# Designing a minibinder for SigA

The target is RNA polymerase sigma factor SigA from Eubacteriales.

Target sequence: MSEQNKFYQMYKKELEGITPCELEEIEELAEALAMGDESVRNRLIEGNLERVIQMAESYAESGLPFSDLVQEGNMALTMAVYEYEGGGFLPFIQERIIQAMEAAIEEQKGEASIGQKMAAYINVMNEVTSRLAEELGREATVEEVAEKMQLPVEEVKELMKTALNAIHH

Starting binder: NDDDEDERFREIAEWLADLIIERGSVFGLLLFIRLLKYASRRSKSLGSEIKTIARSIEPYYSGDEFDRAVD

Predicted starting complex, target first:
């Protein structure tokens, strides 16, 4: 069991002891906050943590772990409460929470695409290395592999480092 | 603007640290770790400031987990 999953279960248990804000309370606290009463921030944040979980459910099939979605939403909620200066509080935080969750999902997609491209380069390097070894009757040097792949030597060194790390994991 | 956002990071970090110390808040801990990640992405200077605040919560969280979150 990962420590992050353990911490998320503890988080959910903590929330059981926090009463969510009702709409009337949100309106009262948001008005006070807009008038400069910063003491209400904590209640507004804590009282909407359950709302973040509910909103994260719309992205449960996104590929991002659910706990990460929730924490991205919590970050956006918290920043939004610190930025709030008036107007419709719920639309304001909901827009920020949605934007944060969607941005996190897009970031993960970009990282996955980079990983697939890296794996393809590593596969080519391994094929070139094997073929050169057969042709030469010895292991090829990094310089010989780089020449065959038409890549800078330093890029081939990074590919070899990445491949070694991937093997051990 | 950038200066206002940096100040918000600091204010939030101090609030979360208080939550962790006073209540052992798991919400506070999880959000602090993510806040530090975002602060470090914004600038080395801001990340270092938030790490300084993190010393006050070190007894409540493994140093290894904080080190990994920052790297």
């Amino acid at each position: 069991m990962s420590e992050q999953n353990k911490f998320y279960q503890m988080y959910k248990k903590e929330l059981e002891g926090i009463t969510p804000c009702e709409l009337e309370e949100i309106e009262e606290l948001a008005e006070a906050l807009a008038m400069g009463d910063e003491s209400v921030r904590n209640r507004l944040i804590e009282g909407n943590l359950e709302r973040v979980i509910q909103m994260a459910e719309s992205y449960a099939e996104s590929g991002l772990p659910f706990s990460d979605l929730v924490q991205e939403g919590n970050m956006a909620l918290t920043m939004a409460v610190y930025e709030y200066e008036g107007g419709g509080f719920l639309p304001f935080i909901q827009e920020r929470i949605i934007q944060a969750m969607e941005a996190a999902i897009e970031e993960q997609k970009g990282e996955a695409s980079i990983g697939q491209k890296m794996a393809a380069y590593i596969n080519v390097m391994n094929e070139v290395t094997s073929r050169l070894a057969e042709e030469l009757g010895r292991e090829a040097t990094v310089e010989e592999v780089a020449e065959k792949m038409q890549l800078p030597v330093e890029e081939v060194k990074e590919l070899m480092k990445t491949a070694l790390n991937a093997i051990h994991h | 603007n950038d200066d206002d956002e940096d100040e918000r990071f600091r204010e939030i970090a101090e609030w979360l640290a208080d939550l962790i110390i006073e209540r052992g808040s798991v919400f506070g801990l999880l959000l602090f770790i993510r806040l530090l990640k975002y602060a470090s992405r914004r600038s080395k200077s801001l990340g270092s400031e938030i790490k300084t605040i993190a010393r006050s919560i070190e007894p409540y969280y493994s140093g290894d987990e904080f080190d990994r979150a920052v790297d």

Nothing here is measured experimentally; all structures and binding effects are computational predictions.

## The two helices facing the target

Step 1 is R8K/R23M/R34Y/Y61F, and the modeled complex suggests much looser binding than for the starting design. Binder R8 loses its salt bridge to target E83, R23 its bridge to target E46, and R34 its bridges to target D68 and E72. The new Y34 hydrogen-bonds to E72, but a neutral ring probably makes a poor substitute for a positive charge beside these acids.

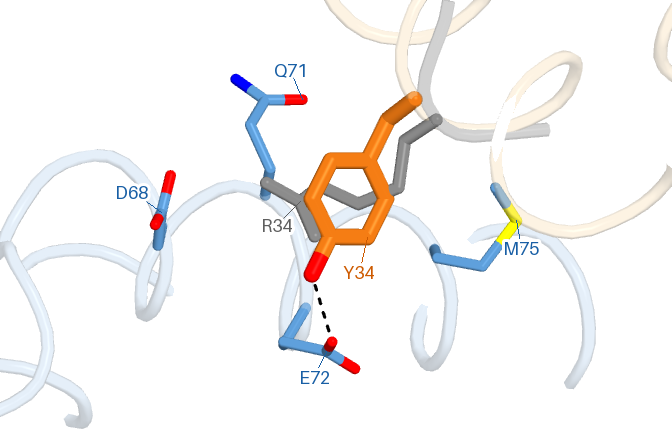
R34Y beside target D68, Q71 and E72, with the old side chain in gray, the new one in orange and target residues in blue. Dashes in these pictures mark polar contacts in a single prediction; the discussion ignores those that don't recur across predictions.

In step 2, I12L/R23Y/L35V/E65K is predicted to strongly disfavor binding. Binder I12 lies against target T78, M79 and Y82, whereas leucine shifts to M75 and T78, so the branching of this side chain may matter. The bridge to target E46 is lost again, and K65 trades a like-charge neighbor, target E3, for another, target K6. Binder V35 still reaches target M75.

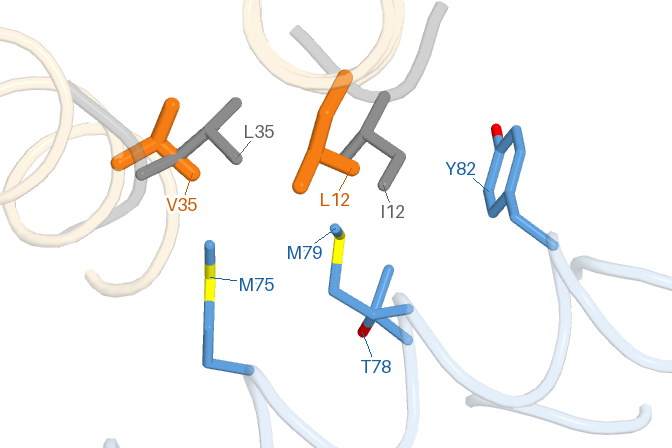
I12L and L35V with target M75, T78, M79 and Y82.

The takeaway for step 3, F9Y/W15Y/L29H, is that predicted binding improves. Like the tryptophan before it, binder Y15 hydrogen-bonds to target N42 and rests against N42 and I45. Binder Y9 keeps target M79 but leaves M75, H29 has no stable partner, and the unchanged V26 gains contact with target E14. These shifts do not clearly explain the gain. All three substitutions carry forward in the current lead.

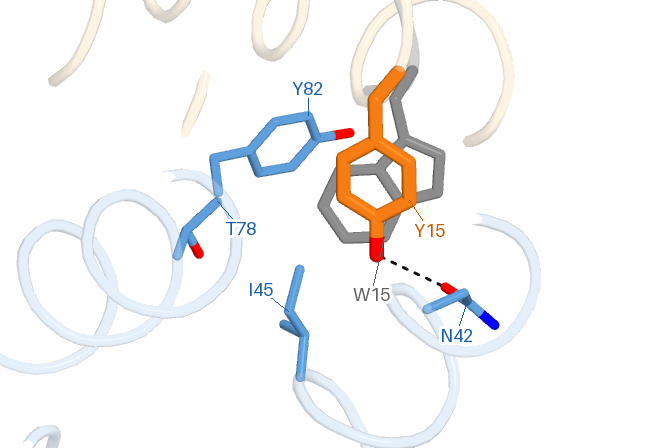
W15Y with target N42, I45, T78 and Y82.

## Around target Y11, N42 and Y82

In step 4, R8H/R23S/F27Y/G63S renders the modeled binder far less sticky than the current lead. Binder F27 sits among target Y11, I45, L49 and N74. Tyrosine adds a hydrogen bond to target T78 but loses I45, suggesting that this largely nonpolar pocket accommodates a hydroxyl poorly. Binder H8 bonds to the backbone of target Y82 while leaving E83, and binder Y15 loses its bond to target N42.

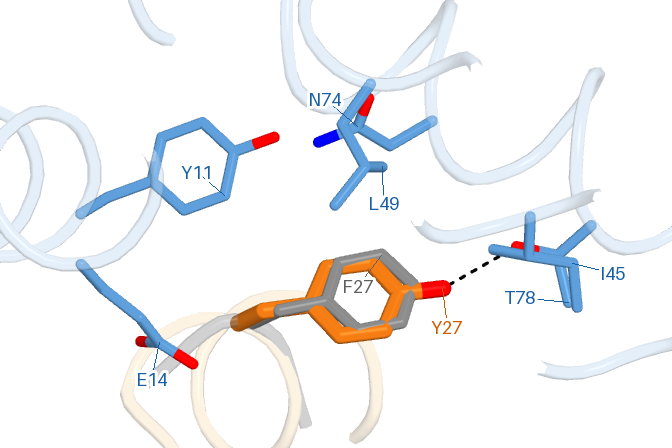
F27Y among target Y11, I45, L49, N74 and T78.

The E11D/Y15F/L30D variant of step 5 is expected to lose a great deal of affinity. Binder F15 keeps its packing but has no hydroxyl to offer target N42. L30D removes contact with target F7 and Y11, and a short, charged side chain is probably a bad match for these rings. Binder D11 still touches target Y82.

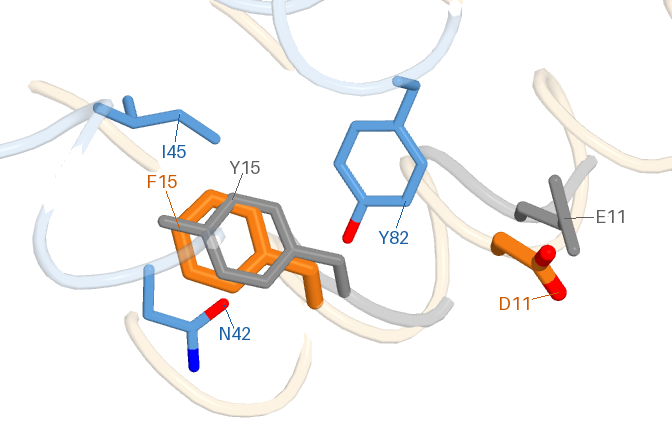
Y15F and E11D with target N42, I45 and Y82.

For step 6, I12V/S45E/Y61M/G63S, the modeled complex suggests tighter binding. The smaller V12 retains target T78, M79 and Y82, and binder Y15 now reaches Y82 too. Binder S63 and H29 both gain contact with target F7, while the backbone of binder D64 hydrogen-bonds to target E3. Binder E45 and M61 make no lasting contact. The broader interface may explain the gain, though no single substitution can be credited. All four join the current lead.

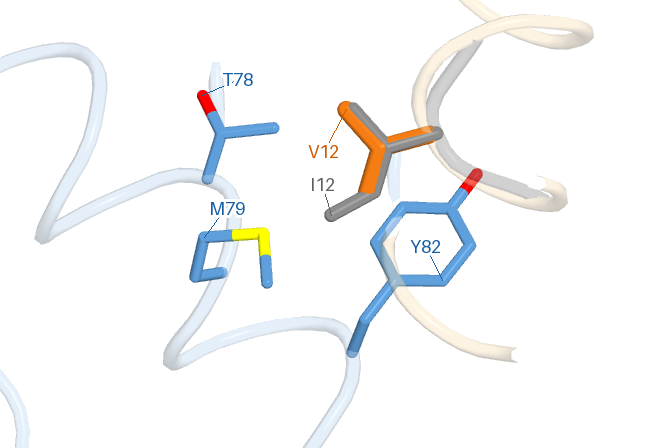
I12V against target T78, M79 and Y82.

In step 7, V12L/L19T/R34Y/S62T is predicted to disfavor binding. Leucine at binder position 12 again gives up target Y82 for M75, and Y34 again replaces the salt bridges to target D68 and E72 with a hydrogen bond to E72. Either change could contribute to the loss. Binder L19 and S62 only graze the target even before substitution.

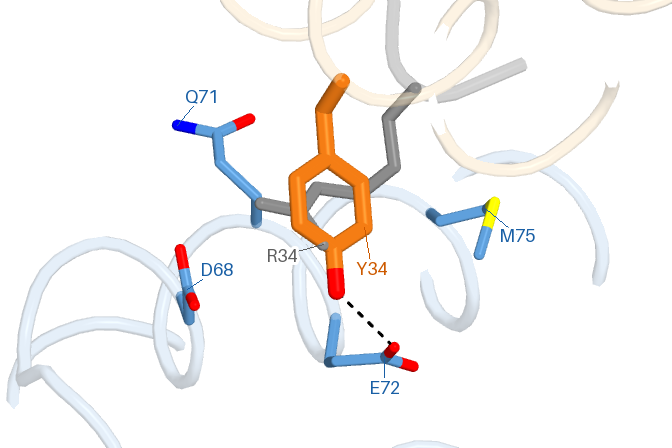
R34Y with target D68, Q71, E72 and M75.

The takeaway for step 8, E11R/V12S/D64H, is that predicted binding deteriorates sharply. Binder S12 only brushes target T78, M79 and Y82, probably being too small and polar to take valine's place. Binder R11 gains a salt bridge to target E38 but sits near the like charge of target R41. Binder Y15 also loses its bond to target N42 and its contact with Y82, while H64 keeps the backbone bond to target E3.

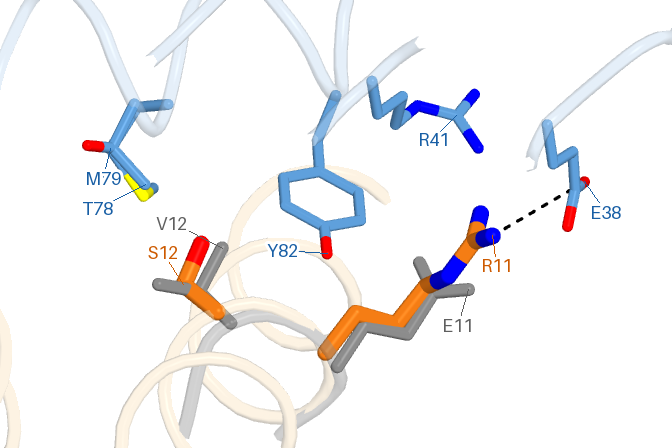
E11R and V12S with target E38, R41, T78, M79 and Y82.

## Between target F7 and M75

In step 9, V26E/L30Q/E65P makes the binder less sticky in the model. Binder E26 keeps most of valine's contacts. Q30, however, exchanges leucine's packing against target F7, Y11 and Q71 for a hydrogen bond to the backbone of F7, likely a poor trade. The backbone bonds from binder positions 64 and 65 to target E3 also disappear, plausibly because proline lacks an amide hydrogen and constrains the chain.

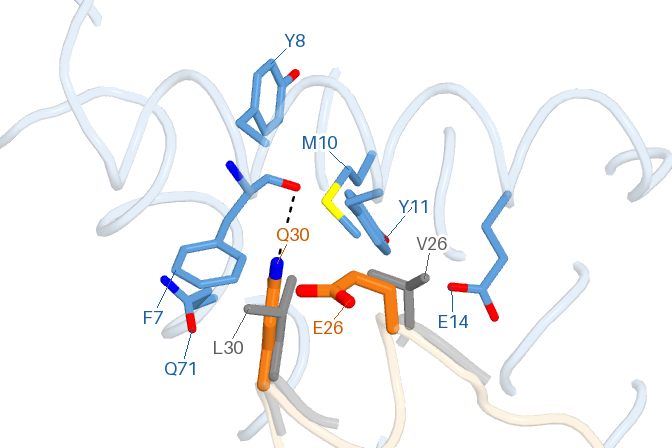
V26E and L30Q with target F7, M10, Y11, E14 and Q71.

The F27V/R34N/D64H variant of step 10 is expected to lose much of its affinity, and it cannot be placed reliably on the target. In the current lead, F27 fills the pocket by target Y11 and L49, and R34 pairs with target D68 and E72. Shortening both may remove two anchors at once.

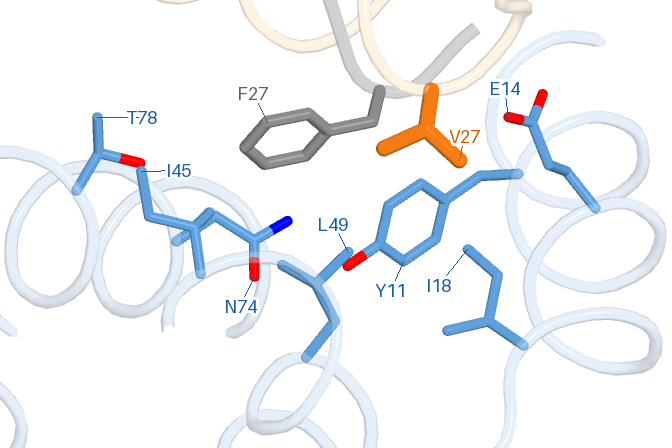
F27V with target Y11, I45, L49 and N74.

For step 11, R8K/L31M/S63N, the modeled complex suggests looser binding. Binder M31 keeps target N74 and M75 but swaps T78 for Q71. Binder K8 hydrogen-bonds to the backbone of target Y82 yet loses arginine's packing against M79 and E83, and N63 stays against target F7. Thinner coverage of the target helix from T78 to E83 may outweigh a new salt bridge between binder E11 and target R41.

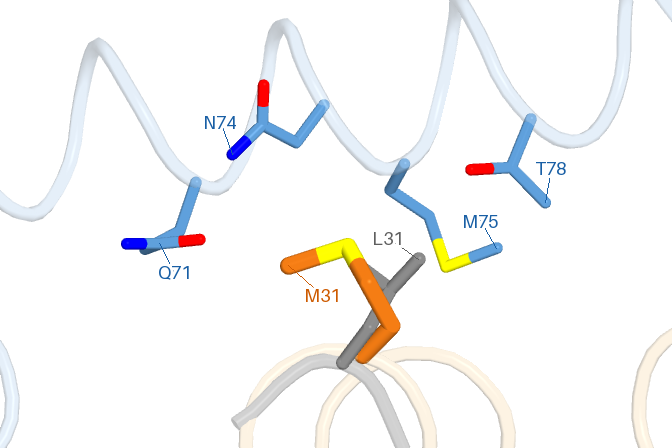
L31M with target Q71, N74, M75 and T78.

## The rim and center of the interface

In step 12, Y15R/R41N/S63D is predicted to strongly disfavor binding, and no dependable bound arrangement emerges. The substitutions remove the ring that lies against target N42, I45 and Y82, take away the charge that pairs with target E107, and put an acid where serine meets target F7. Any of these could be responsible.

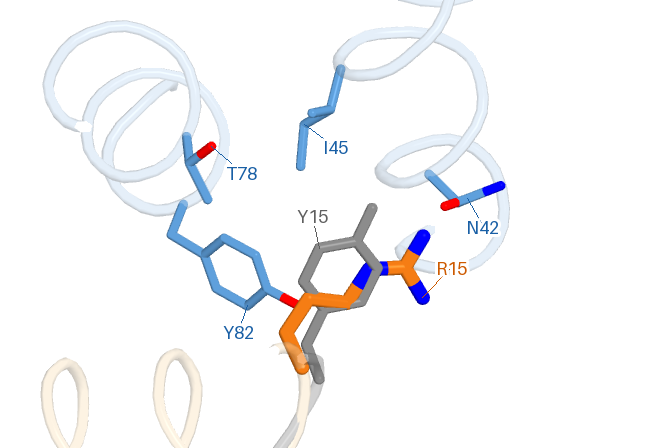
Y15R laid onto the earlier design's pose, with target N42, I45 and Y82.

The takeaway for step 13, R8K/V26L/L31F/R41N, is that computed binding deteriorates greatly, leaving the binder's position uncertain. In the current lead, V26 already touches target M10, Y11 and E14, and L31 touches target N74, M75 and T78. Larger side chains may crowd these sites, and both substituted arginines also have target contacts to lose.

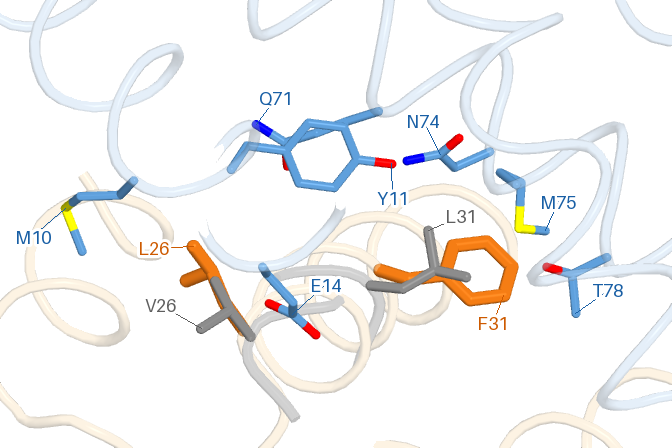
V26L and L31F with target M10, Y11, E14, N74, M75 and T78.

In step 14, Y15V/F27S/R34S renders the modeled binder far less sticky, with no trustworthy complex to inspect. Small side chains replace both rings that meet target I45, along with the arginine that bridges to target D68 and E72. They probably cannot supply the same buried surface or charge pairing.

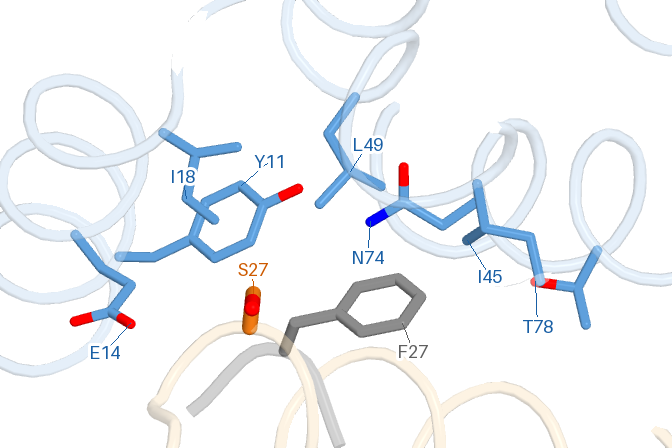
F27S with target Y11, I45, L49 and N74.

The V12L/L30F/L31F/S63F variant of step 15 is expected to lose affinity heavily, and its placement is unresolved. All four new side chains are hydrophobic, so greasiness alone is evidently insufficient. Adjacent phenylalanines may fit badly where the binder's leucines meet target Q71, N74 and M75.

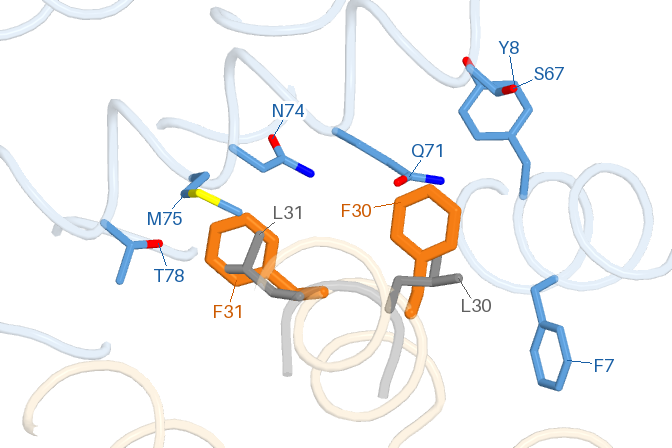
L30F and L31F with target F7, Q71, N74, M75 and T78.

## The middle of the binder's second helix

For step 16, R8M/F27Y/L30Y/E65A, the modeled complex suggests much looser binding. Binder Y27 loses target I45 and N74, and Y30 loses target Y11, so the larger, more polar side chains seem to seat less well. Binder positions 64 and 65 also lose their backbone bonds to target E3, and S63 leaves target F7. Binder M8 preserves the arginine's packing.

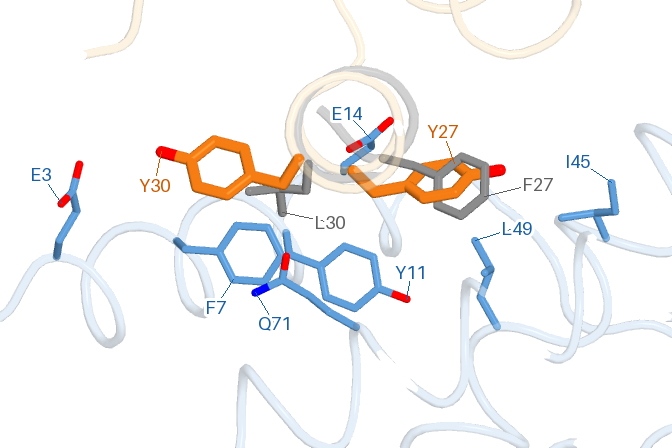
F27Y and L30Y with target F7, Y11, I45, L49 and Q71.

In step 17, R8Y/E11Q/L31F is predicted to strongly disfavor binding. As with the other variants containing F31, the model finds no convincing way to dock it. This fits limited room beside target N74, M75 and T78, although the two substitutions near target Y82 may also contribute.

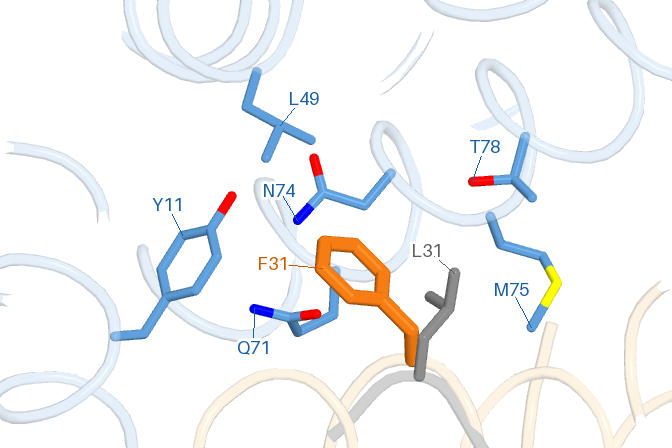
L31F laid onto the earlier design's pose, with target Q71, N74, M75 and T78.

The takeaway for step 18, V12Y/L30Y/R34N, is that predicted binding deteriorates severely, and the new contacts are too uncertain to read. Bulky tyrosines may not fit where binder V12 meets target M79 and binder L30 meets target F7. Asparagine also cannot form the salt bridges to target D68 and E72.

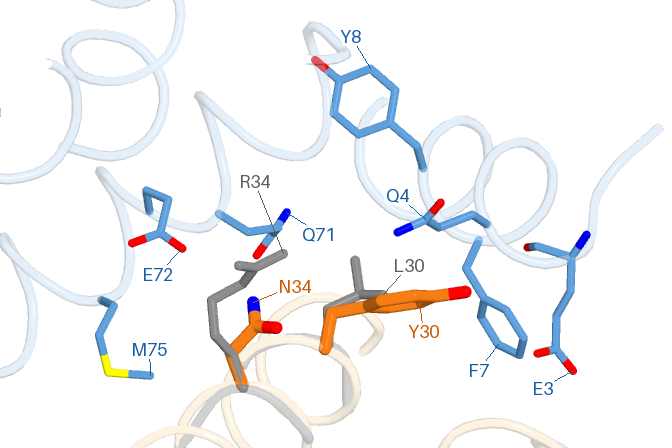
R34N and L30Y laid onto the earlier design's pose, with target F7, Q71, E72 and M75.

In step 19, E11A/L31V/D64E leaves the modeled binder about as sticky as the current lead. Binder A11 still touches target Y82, and E64 keeps the backbone bond to target E3 while adding some packing there. Binder V31 holds target N74 and M75 but loses T78, which binder Y15 picks up, perhaps in compensation. These substitutions are not carried forward.

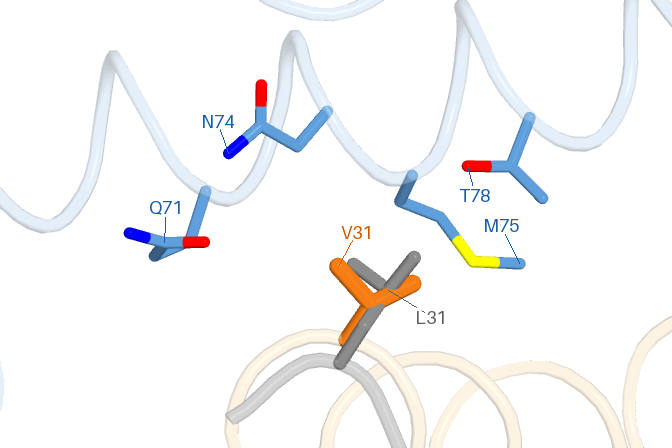
L31V with target Q71, N74, M75 and T78.

## The whole interface

The best design is the one from step 6. It carries F9Y/I12V/W15Y/L29H/S45E/Y61M/G63S, has a confidently modeled interface and is predicted to bind better than the start.

Final binder: NDDDEDERYREVAEYLADLIIERGSVFGHLLFIRLLKYASRRSKELGSEIKTIARSIEPYMSSDEFDRAVD

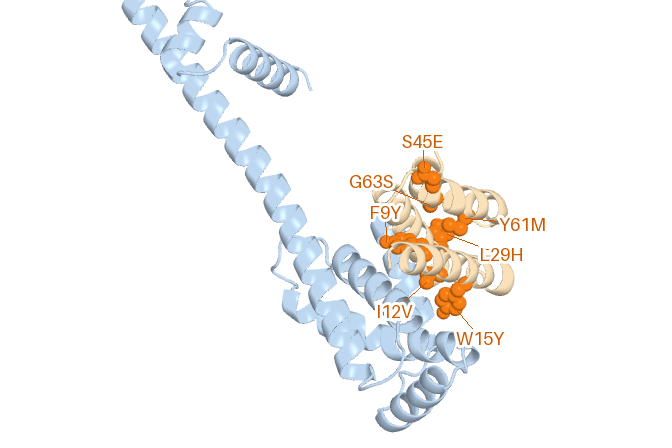
The final complex, with the target in pale blue, the binder in pale orange and side chains that differ from the start as orange spheres.

Because substitutions always come in groups, the preferences at each position are inferences. On the binder's second helix, the predictions favor a nonpolar center: phenylalanine at 27 among target Y11, I45 and L49, leucine at 30 against target F7 and Y11, and leucine or valine at 31 against target N74 and M75. Beside this center, they favor arginine at 34 to pair with target D68 and E72 and, on weaker evidence, arginine at 41 for target E107.

On the first helix, the predictions favor a beta-branched valine or isoleucine at 12 against target T78, M79 and Y82, and arginine at 8 lying along target Y82 and E83. Binder position 15 suits an aromatic ring that can hydrogen-bond to target N42. At the edge, the favored design has S63 against target F7 and backbone bonds from binder positions 64 and 65 to target E3.

The predictions argue against leucine, serine or tyrosine at binder position 12, a hydroxyl or a small side chain at 27, polar or aromatic residues at 30, phenylalanine at 31, and loss of the positive charge at 34. They also discourage giving up nonpolar packing in exchange for a new hydrogen bond.